# Side chains at a nanobody interface with a folate pathway kinase

The starting design is a nanobody of 121 residues that sits across a helix and a neighbouring strand of 2-amino-4-hydroxy-6-hydroxymethyldihydropteridine pyrophosphokinase from Candidatus Jettenia. All structures and binding outcomes here come from computed models of the pair, not from measurement.

Target sequence: MVRVCVSLGSNVGNRASNLLHAYDRIISLAGIQSVKLSRFYETIPVGGPPQPMFLNAALSMKTVVSSSQLLKQFQHIETLMGRIRTIKWGPRTIDIDILLCGDEIIDKDYLKIPHPLMHTRSFVLEPLAEIEPDIVHPLFKKTILQLYKELQIS

Starting nanobody: EVQLVESGGGTVQPGGSLRLSCEVSGTNFSVGIAGWDRQAPGKQRELVATIFSDGDIIYADSVKGRFAISRDKDKNTVYLEMNNLKPEDTAVYYCDVLRQSLSTGIYYHSWGQGTQVTVSS

Backbone model:
Amino acid sequence: MVRVCVSLGSNVGNRASNLLHAYDRIISLAGIQSVKLSRFYETIPVGGPPQPMFLNAALSMKTVVSSSQLLKQFQHIETLMGRIRTIKWGPRTIDIDILLCGDEIIDKDYLKIPHPLMHTRSFVLEPLAEIEPDIVHPLFKKTILQLYKELQIS
Amino acid sequence: EVQLVESGGGTVQPGGSLRLSCEVSGTNFSVGIAGWDRQAPGKQRELVATIFSDGDIIYADSVKGRFAISRDKDKNTVYLEMNNLKPEDTAVYYCDVLRQSLSTGIYYHSWGQGTQVTVSS
Repeated sequence: MVRVCVSLGSNVGNRASNLLHAYDRIISLAGIQSVKLSRFYETIPVGGPPQPMFLNAALSMKTVVSSSQLLKQFQHIETLMGRIRTIKWGPRTIDIDILLCGDEIIDKDYLKIPHPLMHTRSFVLEPLAEIEPDIVHPLFKKTILQLYKELQIS
Repeated sequence: EVQLVESGGGTVQPGGSLRLSCEVSGTNFSVGIAGWDRQAPGKQRELVATIFSDGDIIYADSVKGRFAISRDKDKNTVYLEMNNLKPEDTAVYYCDVLRQSLSTGIYYHSWGQGTQVTVSS
């Protein structure tokens, strides 16, 4: 059983409700334990066309489910909640991204763990540092809190 | 510390009804999600019903039309009305609540100890 860190984001409709619905669907999956959910943080969209501000949260959980199966389940939840894929970087009912799965390092076209951009994104690191400040990033060998503080300085 | 106290379980005949209650202790929080899960012997835990703070409700397909979840915000109590009960509804039922501190905004998720529901002829 490993600890998995997940990023949640929404910038369409009732954003807080979207995060709560996604959270409920995720924790209702088989084999999920020891759940922590961060506060919801309002953030400015990075890149792409102008769009509404996001609410972002981090989710931490323990599971025996493989990272590839989690990806499939998360993509299904995004589809059920009406994610529209016709505009790259456009508004999203819900985004669910896998950040970390224990010490796993996966570098495949369809799945990269640790998430390759998590260390550059305050909207990922701030919520995650709230609930899992002491988790060590397996590539950088720094805690989530250290990565967040370094990003704030730069 | 928050405690969830389930009650209302018991043994009933097929076609019978039960009402489960879950009292949530404490003050100074808002409830974002409340729900019920169940676990039958030898099976995995499954979602039964969820009620969200915006009023949305989700039911498992196996209980739609027979079960109704509701919430009394003044009493901090979550209910599950179970009608037309079947032997396959036999399980331990767990209540769960995701709450947000009004002081800090931090979310806490709690589960109850469970209450037994037995449907037998």

Numbering runs sequentially along each chain, without an antibody scheme. The binder's CDR1 and CDR2 loops face the target helix, from Ser17 to Asp24. CDR3 touches the same helix and reaches the target's strand at Leu37 and loop at Arg39 and Phe40. Each variant is made by substitution in the best binder so far, called the incumbent, and compared with it.

## Gly32 to Leu

Gly32, in CDR1, only grazes the target's Leu20. What happens when it becomes Leu?

The variant is predicted to bind far more weakly. Leu32 does rest against target Leu20, but the binder's Tyr107 loses that residue and its Ile106 leaves target Arg39. The added bulk may fit poorly among the present neighbours.

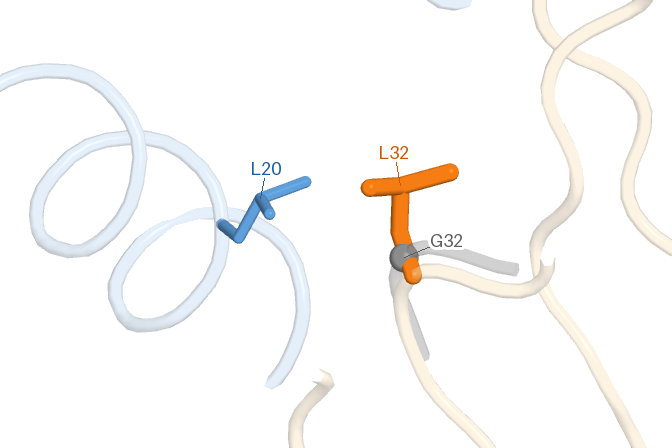
Gly32 to Leu beside target Leu20, with the old side chain gray, the new one orange and target residues blue. Dashes in these pictures mark polar contacts in a single prediction; a bond that most other predictions lack is treated as absent in the text.

## Tyr107 to Asn

Tyr107, in CDR3, lies against the target's Leu20, Leu37, Arg39 and Phe40. How does Asn fare in its place?

It scores far below the incumbent, and no reliable pose emerges. A small polar amide probably cannot cover this largely hydrophobic patch as a ring does.

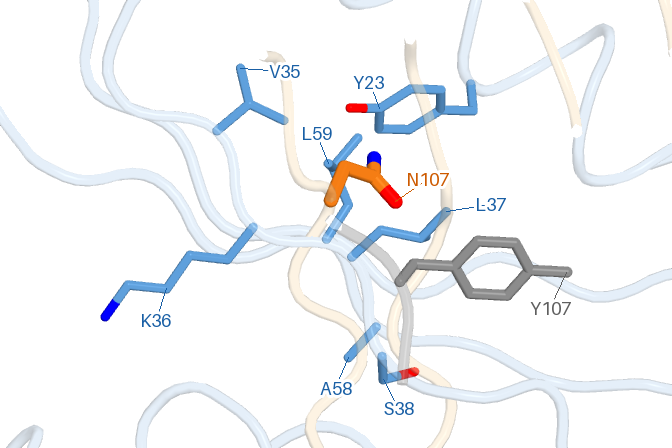
Tyr107 to Asn, laid onto the incumbent's pose, near target Tyr23 and Val35 to Ser38.

## Phe52 to Trp and Ile106 to Arg

Phe52, in CDR2, covers the target's Leu20, His21 and Asp24, while Ile106, in CDR3, leans on target Arg39. What do Trp52 and Arg106 do together?

The modelled interaction gets much weaker, with no dependable placement. Trp may be too large, or the new Arg may repel the target's, but the pair cannot separate these causes.

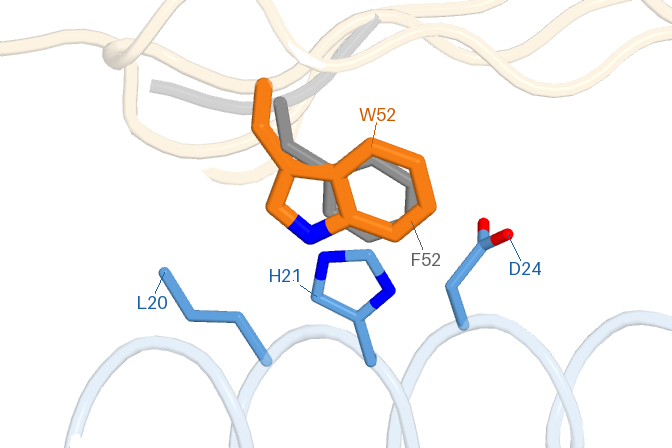
Phe52 to Trp, laid onto the incumbent's pose, with target Leu20, His21 and Asp24.

## Gly32 to Leu and Phe52 to Ile

Gly32 brushes the target's Leu20, which Phe52 covers along with His21 and Asp24. What if Leu32 is paired with Ile52?

The variant scores about level with the incumbent, which stays. Both new residues meet target Leu20, and Ile52 keeps His21 but not Asp24. The binder's Asp54 gains a hydrogen bond to target His21 and packing on Ser17, and its Gln44 reaches target Ala30.

Ile52 thus offsets the cost of Leu32, perhaps by making room. The CDR3 contacts lost with Leu32 alone are still missing, so their loss cannot by itself explain that earlier drop.

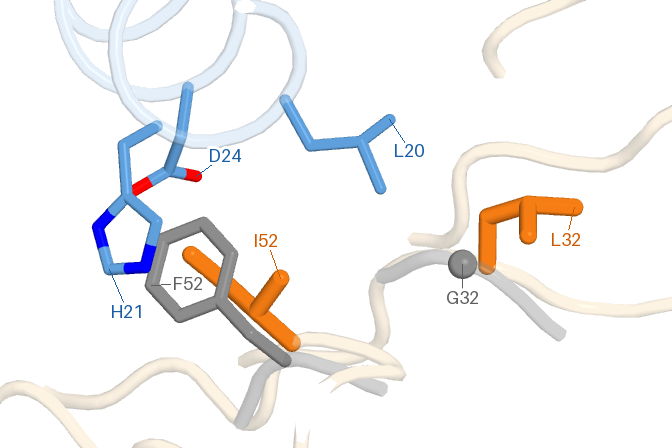
Gly32 to Leu and Phe52 to Ile, with target Leu20, His21 and Asp24.

## Phe52 to Leu and Arg99 to Tyr

Phe52 spans the target's Leu20, His21 and Asp24, whereas Arg99, in CDR3, has no consistent target contact. How do Leu52 and Tyr99 compare?

Predicted binding is far weaker, and the pose is uncertain. Leu may cover the helix less well, or Arg99 may help shape its loop.

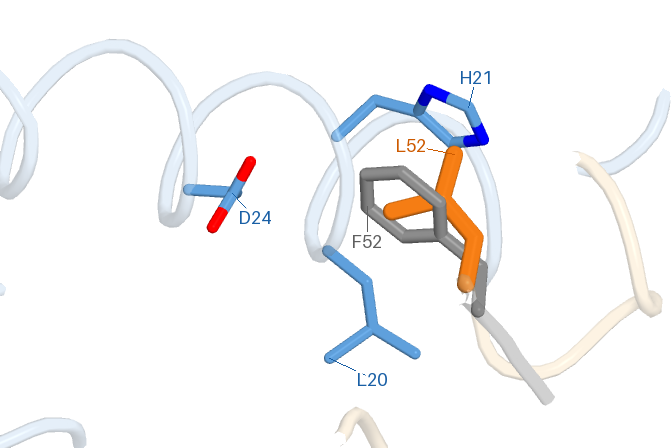
Phe52 to Leu, laid onto the incumbent's pose, facing target Leu20, His21 and Asp24.

## Asp56 to Leu and Leu98 to Phe

Asp56, in CDR2, hydrogen-bonds to the target's His21, and Leu98, in CDR3, nestles against target Tyr23 and Leu37. What follows from Leu56 and Phe98?

This variant scores far below the incumbent and finds no trustworthy pose. A Leu side chain cannot hydrogen-bond, and Phe may overfill its space. Either could be responsible.

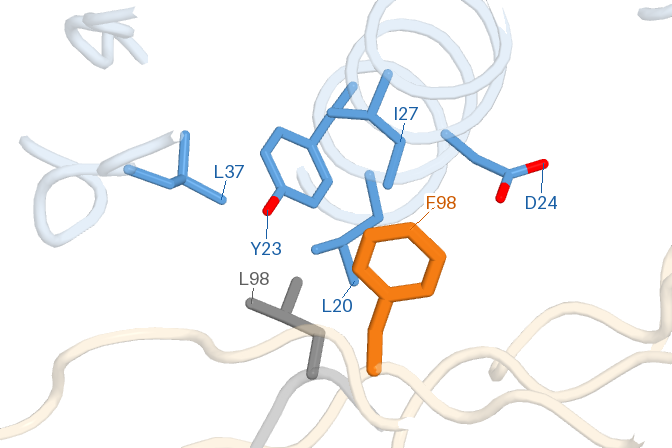
Leu98 to Phe among target Leu20, Tyr23, Asp24, Ile27 and Leu37.

## Ile33 to Tyr and Phe52 to Met

Ile33, in CDR1, touches the target's Leu20 and Tyr23, and Phe52 touches Leu20, His21 and Asp24 on the same helix. What comes of Tyr33 with Met52?

The modelled interaction becomes much weaker, leaving the placement in doubt. A bulky ring at 33 and a flexible chain at 52 could each disturb the fit around target Leu20.

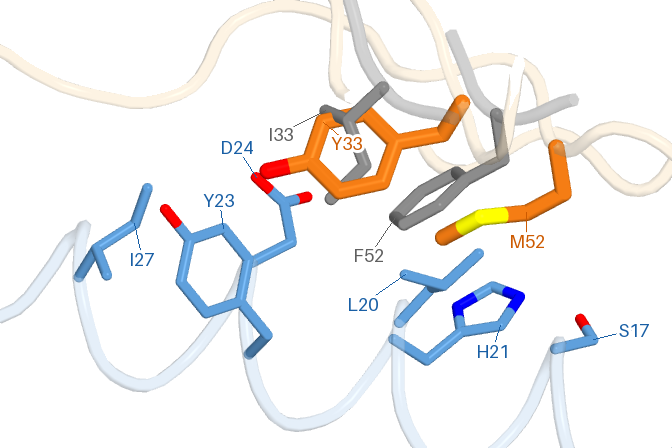
Ile33 to Tyr and Phe52 to Met along the target helix from Ser17 to Ile27.

## Asp56 to Glu and Thr104 to Ser

Asp56 bonds to the target's His21, and Thr104, in CDR3, just skims target Arg39. What is the effect of Glu56 and Ser104?

The variant is predicted to bind far more weakly. Both new residues keep the old contacts, though the binder's Ile106 slips off target Arg39. The contacts do little to explain so large a drop.

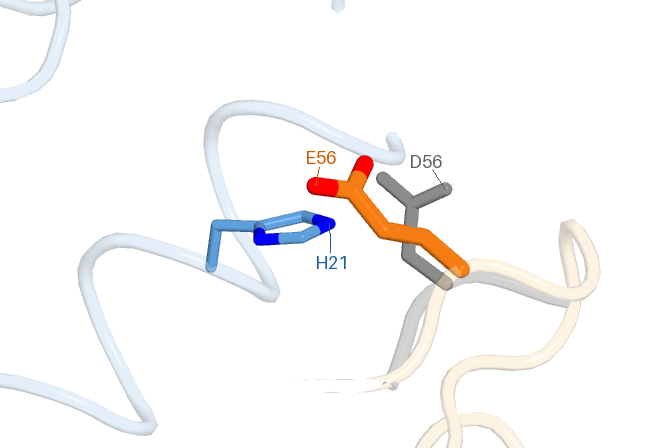
Asp56 to Glu beside target His21.

## Ser30 to Asp and Ile58 to Tyr

Ser30, in CDR1, makes no lasting target contact, and Ile58, in CDR2, sits at the fringe of the target's His21 and Arg25. How do Asp30 and Tyr58 fare?

This variant is predicted to bind more tightly and becomes the incumbent, carrying both substitutions forward. Tyr58 lies against target Arg25, while Asp30 stays clear of the target. An aromatic ring suits arginine's flat, charged end, making Tyr a plausible contributor, though neither substitution is tested alone.

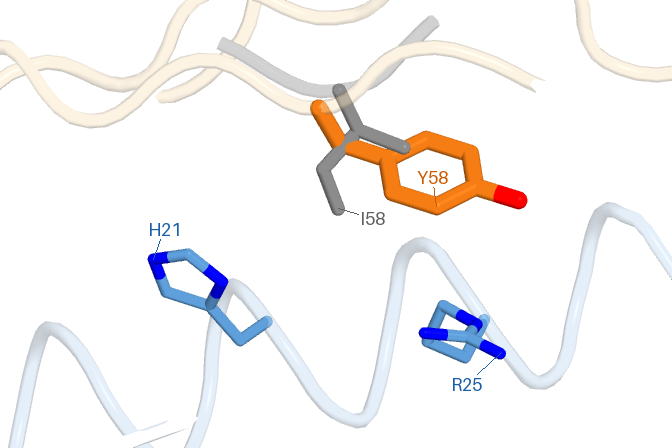
Ile58 to Tyr near target His21 and Arg25.

## Phe52 to Leu and Tyr58 to Ile

Phe52 rests on the target's Leu20, His21 and Asp24, and Tyr58 on its Arg25. What happens with Leu52 and a return to Ile58?

The result scores below the incumbent. Leu52 misses target Asp24, and Ile58 only grazes Asp24 and Arg25. The binder's Ile33 picks up target Asp24 and its Asp54 bonds to His21, but these gains apparently fail to make up for the lost rings.

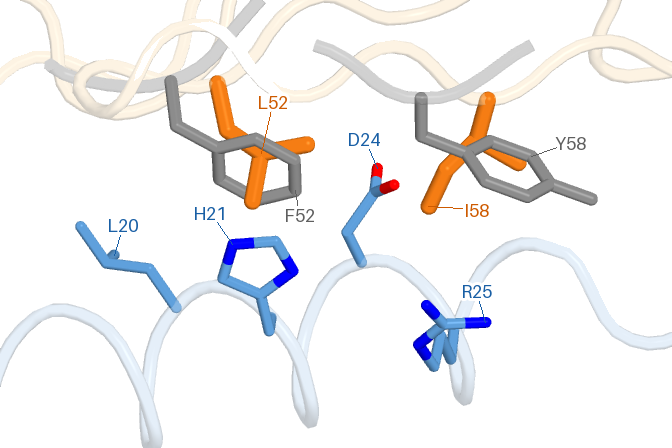
Phe52 to Leu and Tyr58 to Ile, with target Leu20, His21, Asp24 and Arg25.

## Ile33 to Phe and Tyr107 to Arg

Ile33 meets the target's Leu20 and Tyr23, and Tyr107 now covers target Leu20, Leu37 and Phe40. What do Phe33 and Arg107 bring?

Predicted binding gets much weaker, with no settled pose. Phe may crowd the helix, and Arg would put a charge on a hydrophobic patch. Both readings fit the earlier variants at these positions, but neither is isolated here.

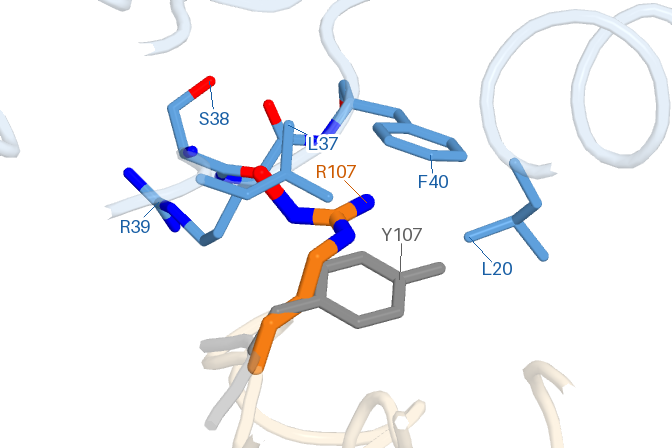
Tyr107 to Arg near target Leu20 and Leu37 to Phe40.

## Phe52 to Leu and Ile57 to Thr

Phe52 contacts the target's Leu20, His21 and Asp24, while Ile57, in CDR2, has no steady partner on the target. Where do Leu52 and Thr57 leave the design?

They leave it scoring far below the incumbent. Leu52 again gives up target Asp24 to the binder's Ile33, and Thr57 stays out of contact. The binder's Asp54 and Tyr58 both gain hydrogen bonds to target His21, so the contacts hardly explain the size of the drop. Ile57 might support the loop from within.

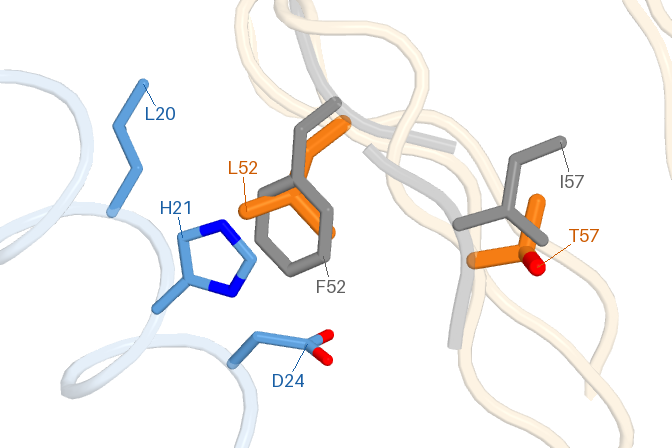
Phe52 to Leu, in the variant with Ile57 to Thr, against target Leu20, His21 and Asp24.

## Thr50 to Asn

Thr50, in CDR2, both hydrogen-bonds to the target's Asp24 and nestles against it. How does Asn compare?

The modelled interaction gets weaker. Asn50 keeps the bond but not the packing, and the binder's framework Leu47 loses target Ser28. Threonine's compact, branched shape seems to matter alongside its hydroxyl.

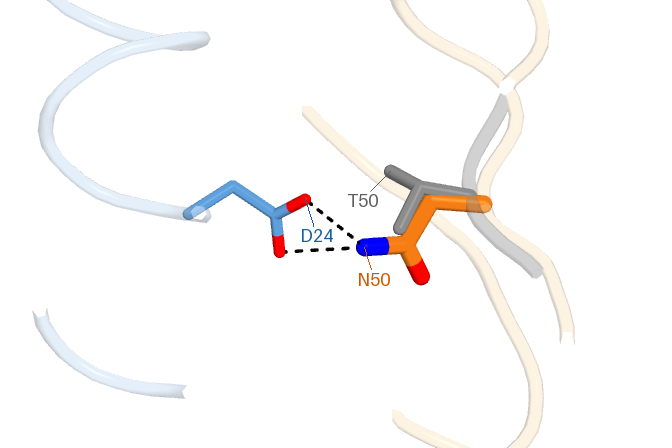
Thr50 to Asn beside target Asp24.

## Leu98 to His and Thr104 to Val

Leu98 now rests on the target's Tyr23, and Thr104 skims its Arg39. What results from His98 with Val104?

The variant is predicted to bind far more weakly, and its pose is unreliable. A polar ring may suit the space beside target Tyr23 poorly, though Val104 could share the blame.

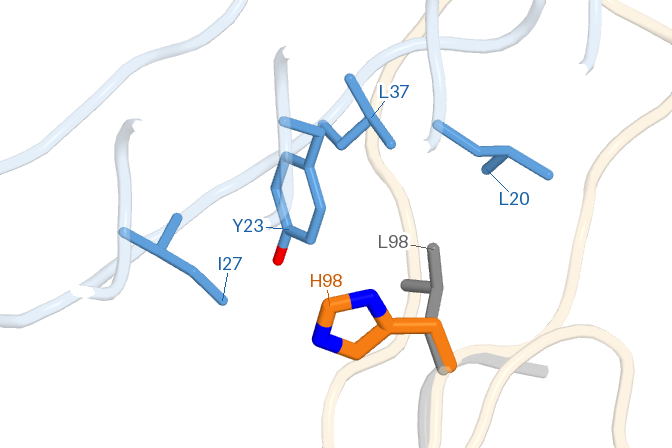
Leu98 to His, laid onto the incumbent's pose, among target Leu20, Tyr23, Ile27 and Leu37.

## Gly32 to Ala

Gly32 still only grazes the target's Leu20. What does adding a methyl group, as Ala, do?

The variant scores above the incumbent and replaces it, so Ala32 is carried forward. Ala32 itself has no steady target contact. Instead, the binder's Ile106 trades target Arg39 for Glu130 and Ile131, and its Tyr107 forms a main-chain hydrogen bond with the backbone of target Leu37. The benefit looks indirect: Ala may stiffen CDR1 and settle CDR3 without the bulk of Leu.

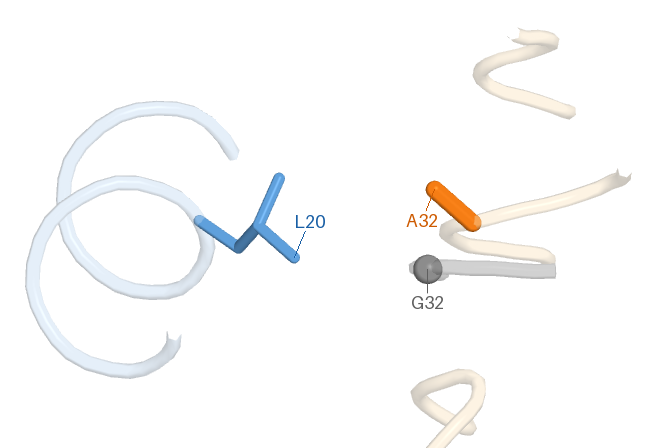
Gly32 to Ala near target Leu20.

## Leu98 to Ser

Leu98 lies against the target's Tyr23. What happens when it shrinks to Ser?

The modelled interaction gets much weaker, and the nanobody changes position. Ser98 only brushes target Gln75. The binder's Asp56 loses its bond to target His21, and its His109 loses both its bond and its packing with Tyr23. This single substitution suggests that Leu98 is a hydrophobic anchor for the whole pose.

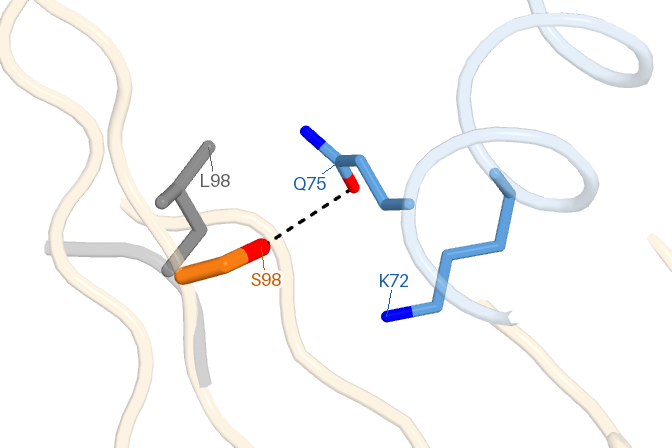
Leu98 to Ser, with the incumbent laid onto the variant's pose, near target Lys72 and Gln75.

## What this target wants from a binder

The best design combines Ser30 to Asp, Gly32 to Ala and Ile58 to Tyr. It is predicted to bind far more tightly than the start, with a confidently modelled interface.

Final nanobody: EVQLVESGGGTVQPGGSLRLSCEVSGTNFDVAIAGWDRQAPGKQRELVATIFSDGDIYYADSVKGRFAISRDKDKNTVYLEMNNLKPEDTAVYYCDVLRQSLSTGIYYHSWGQGTQVTVSS

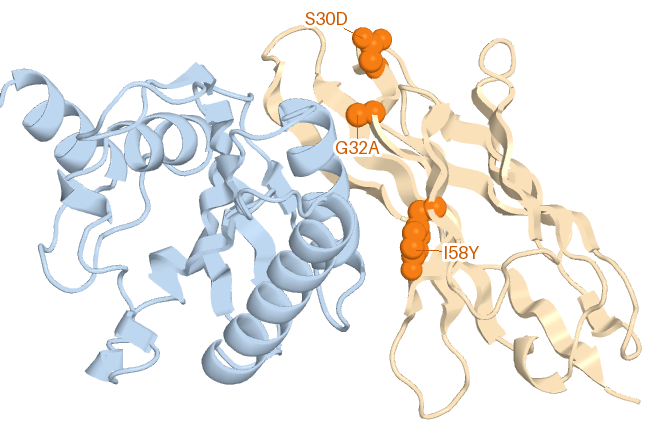
The final complex, with the target pale blue, the binder pale orange and side chains that differ from the start as orange spheres.

The predictions favor moderately sized hydrophobic side chains on the target helix: binder Ile33 on Leu20 and Tyr23, Leu98 on Tyr23, and Phe52 across Leu20, His21 and Asp24. They favor short polar partners alongside, with binder Thr50 bonding to target Asp24 and Asp56 to His21. The binder's His109 also bonds to target Tyr23, and its Trp111 covers Ile27, though neither is varied.

At the target's strand and loop, the models favor an aromatic residue at binder position 107, where Tyr covers Leu37, Ser38 and Phe40. Beside it, binder Ile106 reaches target Glu130 and Ile131. The small Ala is preferred at binder position 32. Asp30 and Tyr58 are favored as a pair, although neither is among the final model's steady contacts.

The clearest things to avoid in the binder are Asn at 50 or 107, Ser at 98, and Leu at 32 while Phe52 remains. Rings at 33 or 98 and most replacements of Phe52 also score poorly, but only in paired substitutions, so those warnings are less certain.